# Mutating a nanobody against a Se/S carrier protein-like domain

The surface this nanobody covers is made mostly of two helical stretches, where small alanines and glycines sit among acidic side chains. It belongs to a putative Se/S carrier protein-like domain-containing protein from Actinomycetota.

Target sequence: MSVRQARLFAVLGFGSTHDALDAESALQGAGLEVLPIPAPKSIGALCGIALRLPPEQLHSARDCLAAEGISIAATSEIEDV

Starting nanobody: QVQLQESGGGVVGPGGSLRLACAFSGRSPSSFSVAWFRQTPGEERDFVAAIRLTDGRLSYGDFVEGRFTITRDNAKNTVNLQMNFLKPEDTADYYCAAFERGAGPGGGSYWGQGTQVTVSS

The two are predicted to dock like this:
Amino acid sequence: MSVRQARLFAVLGFGSTHDALDAESALQGAGLEVLPIPAPKSIGALCGIALRLPPEQLHSARDCLAAEGISIAATSEIEDV
Amino acid sequence: QVQLQESGGGVVGPGGSLRLACAFSGRSPSSFSVAWFRQTPGEERDFVAAIRLTDGRLSYGDFVEGRFTITRDNAKNTVNLQMNFLKPEDTADYYCAAFERGAGPGGGSYWGQGTQVTVSS
């Protein structure tokens, strides 16, 4: 059995499901490693979908979403295995 | 392929105006979101303004405070940034970028080389 190492991920929260899905489409189109996840409770009372991505891609994600006119409602970090 | 070329940068006094242009060559830009960013040395890029070319949706960075206007010029195949009431804090390299959905892994964003704007006191 291999031991998996925890990694730090950036998490983007959105004000609506439409924004989260629109954001996922835009970020995937820009070639970013985005994964939709259930919104962590720590990110606040937002819609139930958040997007997870490598922290080194956070700046590119912000640029892309700003250009698409999609507002990020919250940003946090999680560890995942 | 899409290539972007910025122009219109220069030196102006405080309160002055400049008009930047981002010219496209290659594929038609009608399916893109086009944005202006700015960067000072040692800092991360700041979002300035964007237009989504599919539907004309506009976005502006908070620091713009109504001073800049982004427009599309179909006849010249450009996206322009009118900058009014310029402040020394607006001094930066200004970059045009285009974002295309569905370009696949490793593609979908295109950047120009930048044009310098200097607001001298």

Numbering runs sequentially along each chain, with no antibody scheme. All structures and effects here come from computational predictions of the interface, not from measurements.

At the start, the nanobody's CDRs meet the target around Asp22, Ala26, Ala67 and Glu68, while its framework covers His59, Asp63 and Ala66. Each trial mutates the nanobody and is compared with the baseline, the best design so far.

## Trial 1: Glu100Ala/Pro105Lys

Both positions are in CDR3. Glu100 grazes the target's Gly29, and Pro105 has no steady contact. With these mutations, recognition of the target is predicted to improve, and the pair becomes the baseline.

Ala100 brushes the target's Gly29 and Ala30, while Lys105 finds no lasting partner. A more positive loop may suit this acidic surface, though neither mutation can be credited alone.

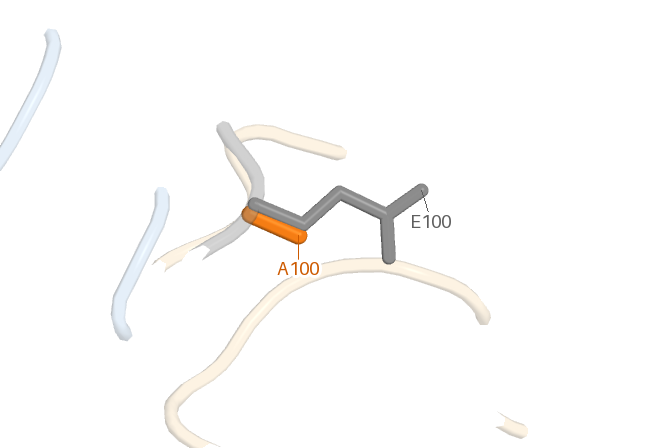
Glu100Ala, with no target residue near enough to draw; close-ups show old side chains in gray, new ones in orange and target residues in blue. The close-ups each come from a single predicted structure, whose polar contacts are dashed; a bond that most other predictions lack is treated as absent in the text.

## Trial 2: Ala35Lys/Arg52Lys

Ala35 in CDR1 rests on the target's Ala67, and Arg52 in CDR2 forms salt bridges with its Asp22 and Glu68. The predicted effect on the nanobody's hold is a severe loosening.

No reliable binding arrangement emerges. Lysine may be too long for position 35, and at 52 it keeps the charge but loses arginine's broad hydrogen-bonding group.

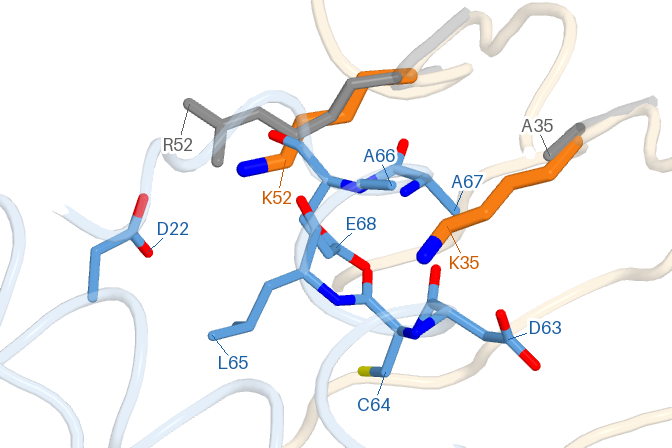
Ala35Lys/Arg52Lys laid onto the earlier pose, with target Asp22 and Asp63 through Glu68.

## Trial 3: Ser31Thr/Ser59Leu

Ser31 in CDR1 has no steady contact, and Ser59 in CDR2 skims the target's Ala66 and Gly69. The pair is a predicted loss for binding.

Leu59 settles against the target's Gly69, and framework Trp111 picks up Asp63. However, three contacts disappear: Ala35 with Ala67, Arg52 with Asp22, and Arg57 with the Gly69 backbone. The contacts alone do not establish why the trade is unfavorable.

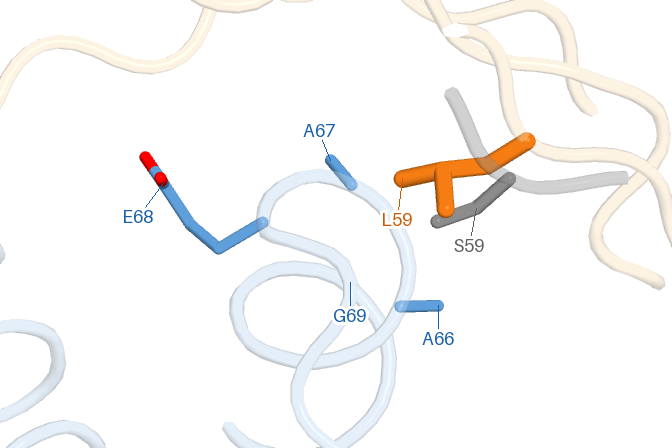
Ser59Leu beside target Ala66 through Gly69.

## Trial 4: Ser33Tyr/Phe99Asp

Ser33 in CDR1 lies against the target's Ala67 and hydrogen-bonds to Glu68. Phe99 in CDR3 covers its Asp63, Cys64 and Ala67. Think of this pair as a major downgrade to predicted binding.

The variant cannot be placed with confidence. Aspartate likely brings a negative charge to an acidic neighborhood while giving up the ring's packing, and tyrosine may crowd position 33.

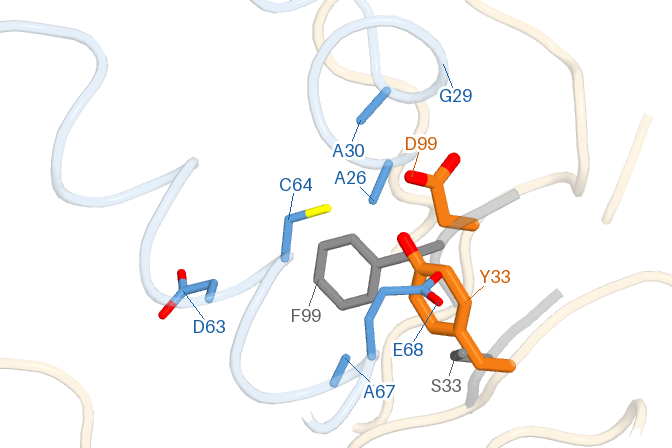
Ser33Tyr/Phe99Asp laid onto the earlier pose, near target Asp63, Cys64, Ala67 and Glu68.

## Trial 5: Ser59Asp/Phe99Leu

Here Ser59, at the edge of the target's Ala66 and Gly69, changes together with the Phe99 ring over Asp63, Cys64 and Ala67. Computed binding strength seems far lower than for the baseline.

Again there is no trustworthy pose. Leucine is hydrophobic but may not replace a flat ring, and Asp59 may be repelled by the target's Glu68.

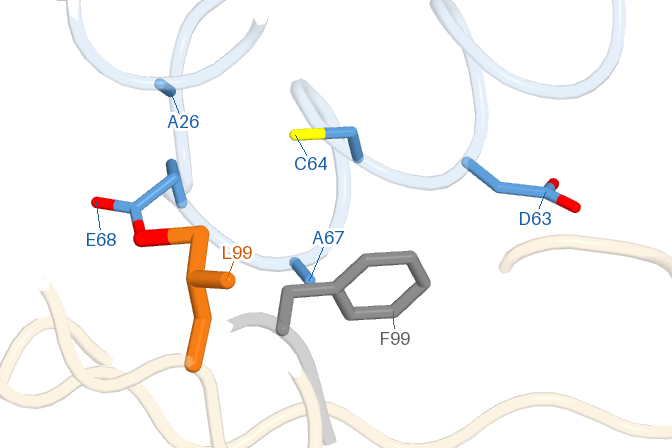
Phe99Leu with target Ala26, Asp63, Cys64, Ala67 and Glu68.

## Trial 6: Arg52Leu/Gly108Ala

Arg52 pairs with the target's Asp22 and Glu68, and Gly108 in CDR3 makes a backbone hydrogen bond with its Gly29. One would expect this variant to bind much more weakly than the baseline.

The prediction gives no dependable complex. Leucine cannot form salt bridges, and alanine may restrict a backbone shape that glycine allows. Either could be responsible.

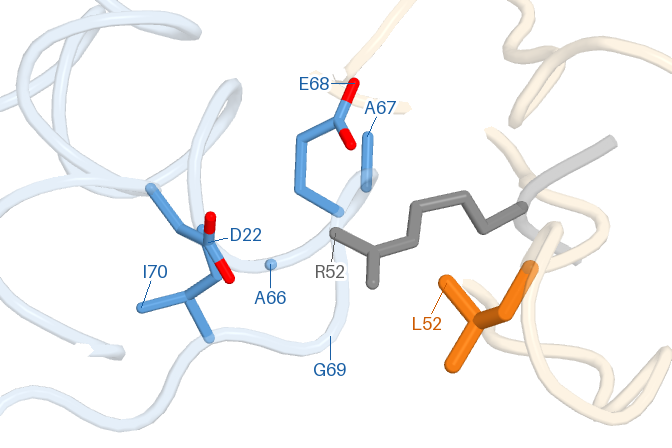
Arg52Leu with target Asp22 and Ala66 through Ile70.

## Trial 7: Arg57Val/Gly107Val

Arg57 in CDR2 lies on the target's Gly69 and hydrogen-bonds to its backbone. Gly107 in CDR3 just reaches Gly29. With both turned to valine, recognition is predicted to deteriorate sharply.

Val57 has no steady contact, Val107 still only grazes the target's Gly29, and Arg52 lets go of Asp22. Losing a positive charge or stiffening the glycine-rich loop could explain the drop.

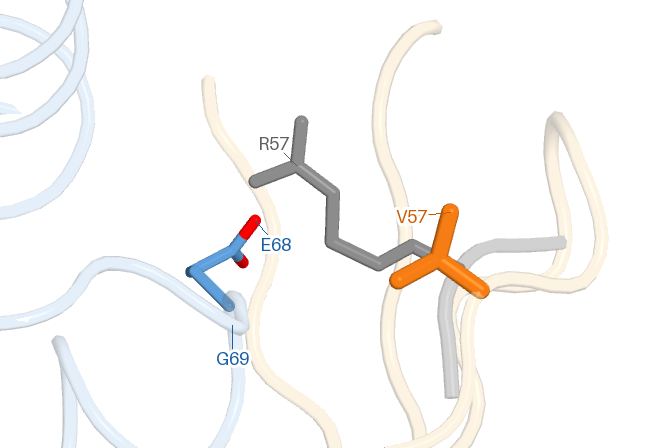
Arg57Val next to target Glu68 and Gly69.

## Trial 8: Val34Thr/Ser59Leu

Val34 in CDR1 has no steady contact, and Ser59 lightly touches the target's Ala66 and Gly69. The modelled effect on the nanobody's hold is a tightening, so both mutations join the baseline.

Leu59 now packs against the target's Glu68. Framework Phe47 gains Ala67, Trp111 gains Asp63, and Ser109 in CDR3 forms a backbone hydrogen bond with Ala30. The same three contacts vanish as in trial 3, so their loss is evidently tolerable. Thr34 stays out of contact but may help reseat the loops, since Ser59Leu fares differently with a different partner mutation.

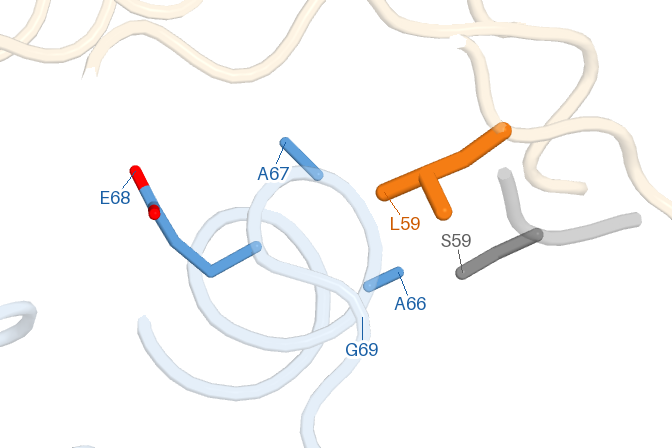
Ser59Leu with target Ala66, Ala67, Glu68 and Gly69.

## Trial 9: Leu59His/Ala100His

Leu59 leans on the target's Glu68, and the backbone of Ala100 now hydrogen-bonds with that of Ala30. The two histidines are a computed loss for binding.

His59 moves to the target's Gly69, and His100 only brushes Ala26, Gly29 and Ala30. The Ala35 packing and the Arg52 bridge to Asp22 return, but Phe47 leaves Ala67 and Ser109 loses its backbone bond. A bulky residue at 100 may keep CDR3 from lying close to the helix.

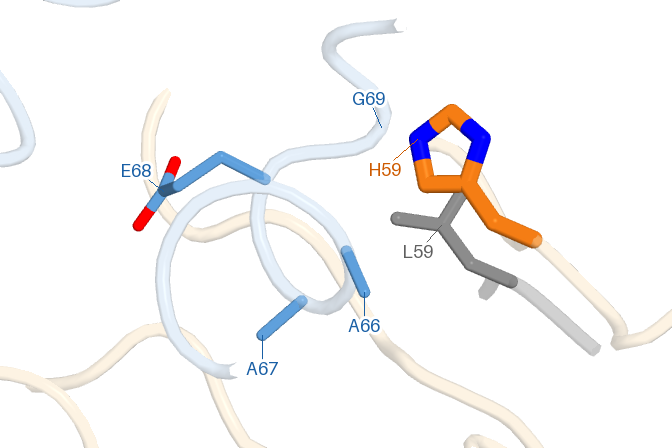
Leu59His alongside target Ala66 through Gly69.

## Trial 10: Leu59Ile/Arg101Gln

Leu59 contacts the target's Glu68. Arg101 in CDR3 forms salt bridges with Asp22 and Glu68 and lies across Ala26 and Glu68. Consider this pair a downgrade to expected binding.

Ile59 keeps the Glu68 contact, but Gln101 offers only a hydrogen bond to that residue, and Phe47 slips off the target's Ala67. The missing salt bridges are the likelier cause, although isoleucine may contribute.

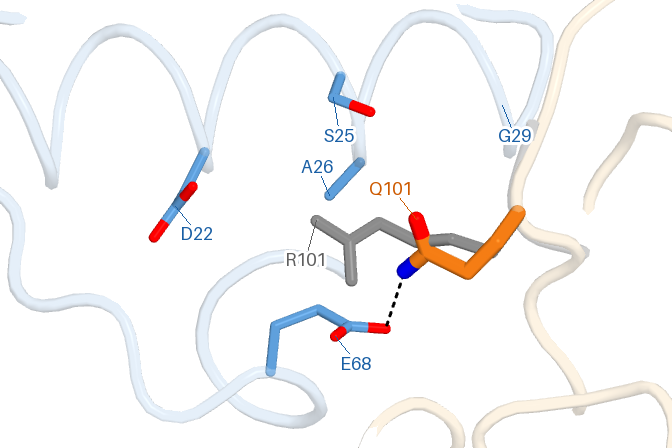
Arg101Gln among target Asp22, Ser25, Ala26, Gly29 and Glu68.

## Trial 11: Ser31Thr

This time Ser31, which has no steady target contact, changes alone. Predicted binding strength is about level with the baseline, which stays as it is.

Thr31 also stays clear of the target. Ser109 adds a hydrogen bond to the target's Ala30 backbone, while Phe47 loses Ala67. An extra methyl group away from the interface seems to matter little.

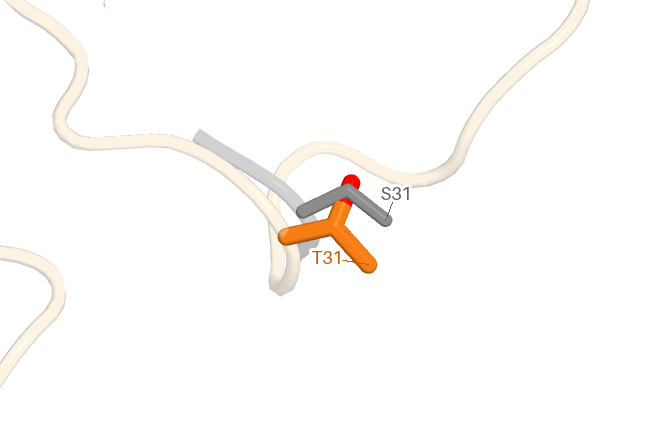
Ser31Thr, with no target residue close enough to draw.

## Trial 12: Gly102Trp

Gly102 in CDR3 makes only a glancing contact with the target's Gly29. One would expect the tryptophan variant to bind more tightly, and it becomes the baseline.

Trp102 itself still just skims Gly29, so direct packing does not explain the gain. Ser109 picks up the extra bond to the target's Ala30 backbone, as it also does in trial 11. Replacing a flexible glycine may steady the loop.

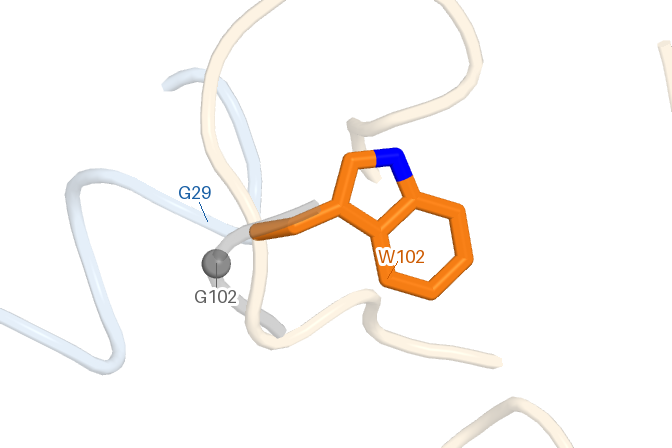
Gly102Trp near target Gly29.

## Trial 13: Arg52Ser/Arg101Gly

Arg52 now rests on the target's Glu68 and hydrogen-bonds to its backbone. Arg101 bridges Asp22 and Glu68, hydrogen-bonds to Ser25 and covers Ala26. Without these arginines, predicted recognition deteriorates greatly.

Ser52 manages a hydrogen bond to Glu68, but Gly101 only grazes the target's Gly29. The Phe47 contact with Ala67 and the Ala100 bond to Ala30 also go. The acidic patch is probably left without a charged partner.

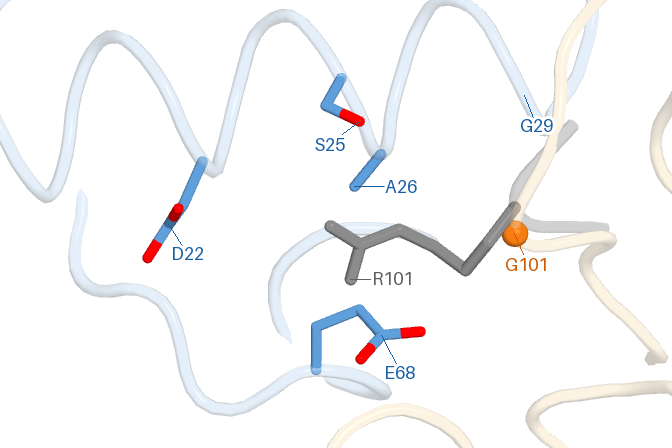
Arg101Gly with target Asp22, Ser25, Ala26, Gly29 and Glu68.

## Trial 14: Ser33Asn/Ala50Tyr

Ser33 hydrogen-bonds to the target's Glu68, and Ala50 in CDR2 sits against its Ala67. The computed hold after these mutations is much looser.

The nanobody adopts a different pose. Asn33 bonds to the target's Glu24 and Gln28, while Tyr50 packs against Leu21 and Pro36 and bonds to Glu24. Tyrosine probably cannot fit where two alanines met, though the asparagine may share responsibility.

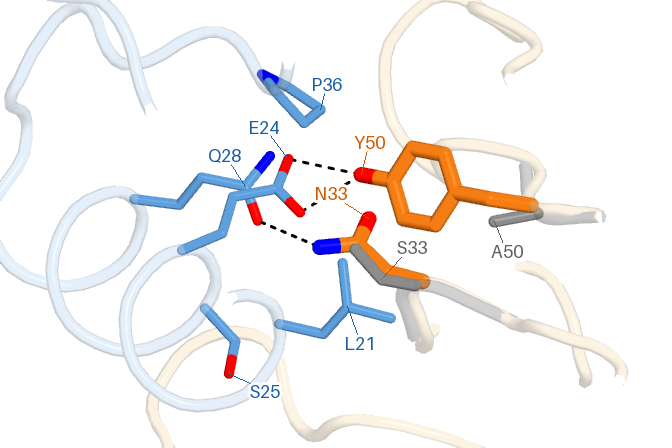
Ser33Asn/Ala50Tyr, with the old binder laid onto the new pose, near target Leu21, Glu24, Ser25, Gln28 and Pro36.

## Trial 15: Phe99Gly

Phe99 spans the target's Asp63, Cys64 and Ala67. Replacing it with glycine is a large predicted loss for binding.

No convincing pose remains. This single mutation isolates position 99 and, in agreement with the aspartate and leucine variants, suggests that the ring anchors the interface.

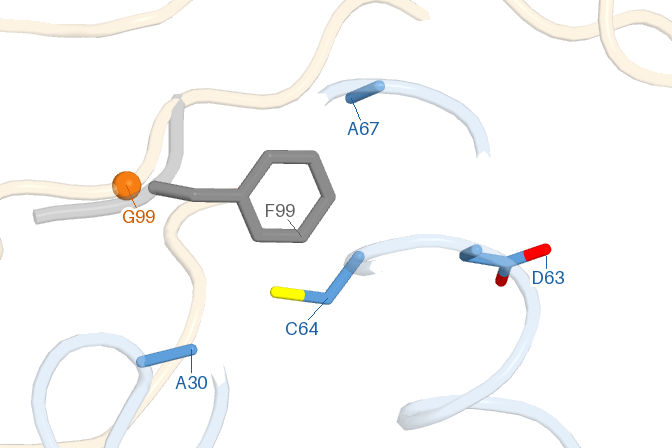
Phe99Gly laid onto the earlier pose, with target Ala30, Asp63, Cys64 and Ala67.

## Trial 16: Arg101Val

Arg101 ties together the target's Asp22, Ser25, Ala26 and Glu68. Think of valine here as a steep downgrade to modelled binding.

Val101 still packs against Ala26 and Glu68, and Trp102 reaches Ser25. But the salt bridges are gone, as is the Ala100 backbone bond to the target's Ala30. Packing apparently cannot replace arginine's charge and reach, consistent with the glutamine and glycine variants.

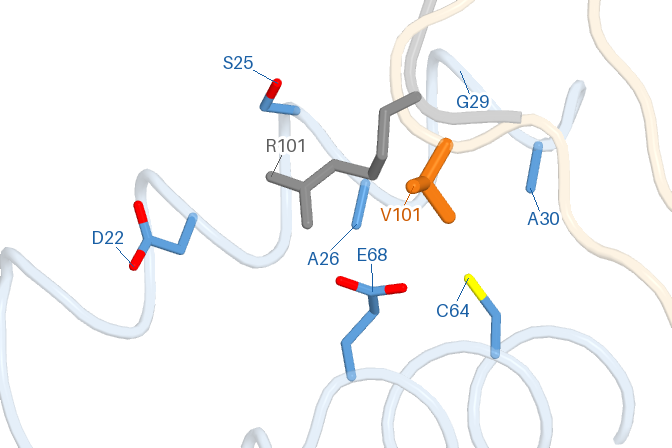
Arg101Val surrounded by target Asp22, Ser25, Ala26, Cys64 and Glu68.

## What this target wants from a binder

The best design comes from trial 12 and carries Val34Thr/Ser59Leu/Glu100Ala/Gly102Trp/Pro105Lys. It is predicted to bind far better than the starting nanobody, with a confidently modelled interface.

Final nanobody: QVQLQESGGGVVGPGGSLRLACAFSGRSPSSFSTAWFRQTPGEERDFVAAIRLTDGRLLYGDFVEGRFTITRDNAKNTVNLQMNFLKPEDTADYYCAAFARWAGKGGGSYWGQGTQVTVSS

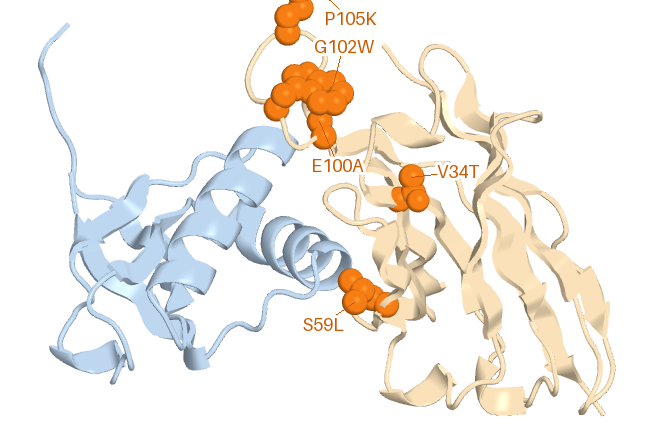
The final complex, with the target in pale blue, the nanobody in pale orange and the mutated side chains as orange spheres.

The predictions most clearly favor two CDR3 side chains: the Phe99 ring over the target's Asp63, Cys64 and Ala67, and Arg101 between its Asp22 and Glu68. They also favor tryptophan over glycine at 102. The backbones of Ala100, Gly108 and Ser109 fasten this loop to the target's Gly29 and Ala30.

Evidence from paired mutations points to small residues at 33, 35, 50 and 100, arginine at 52, and Leu59 together with Thr34. The framework, never varied, covers the target's His59, Asp63, Ala66 and Ala67 through Phe37, Glu44, Arg45, Phe47 and Trp111, with Arg45 forming a salt bridge to Asp63.

The predictions argue against removing the Phe99 ring or the Arg101 charge. More tentatively, they discourage adding acidic residues near this surface, crowding the target's Ala67, or replacing the nanobody's glycines at 107 and 108.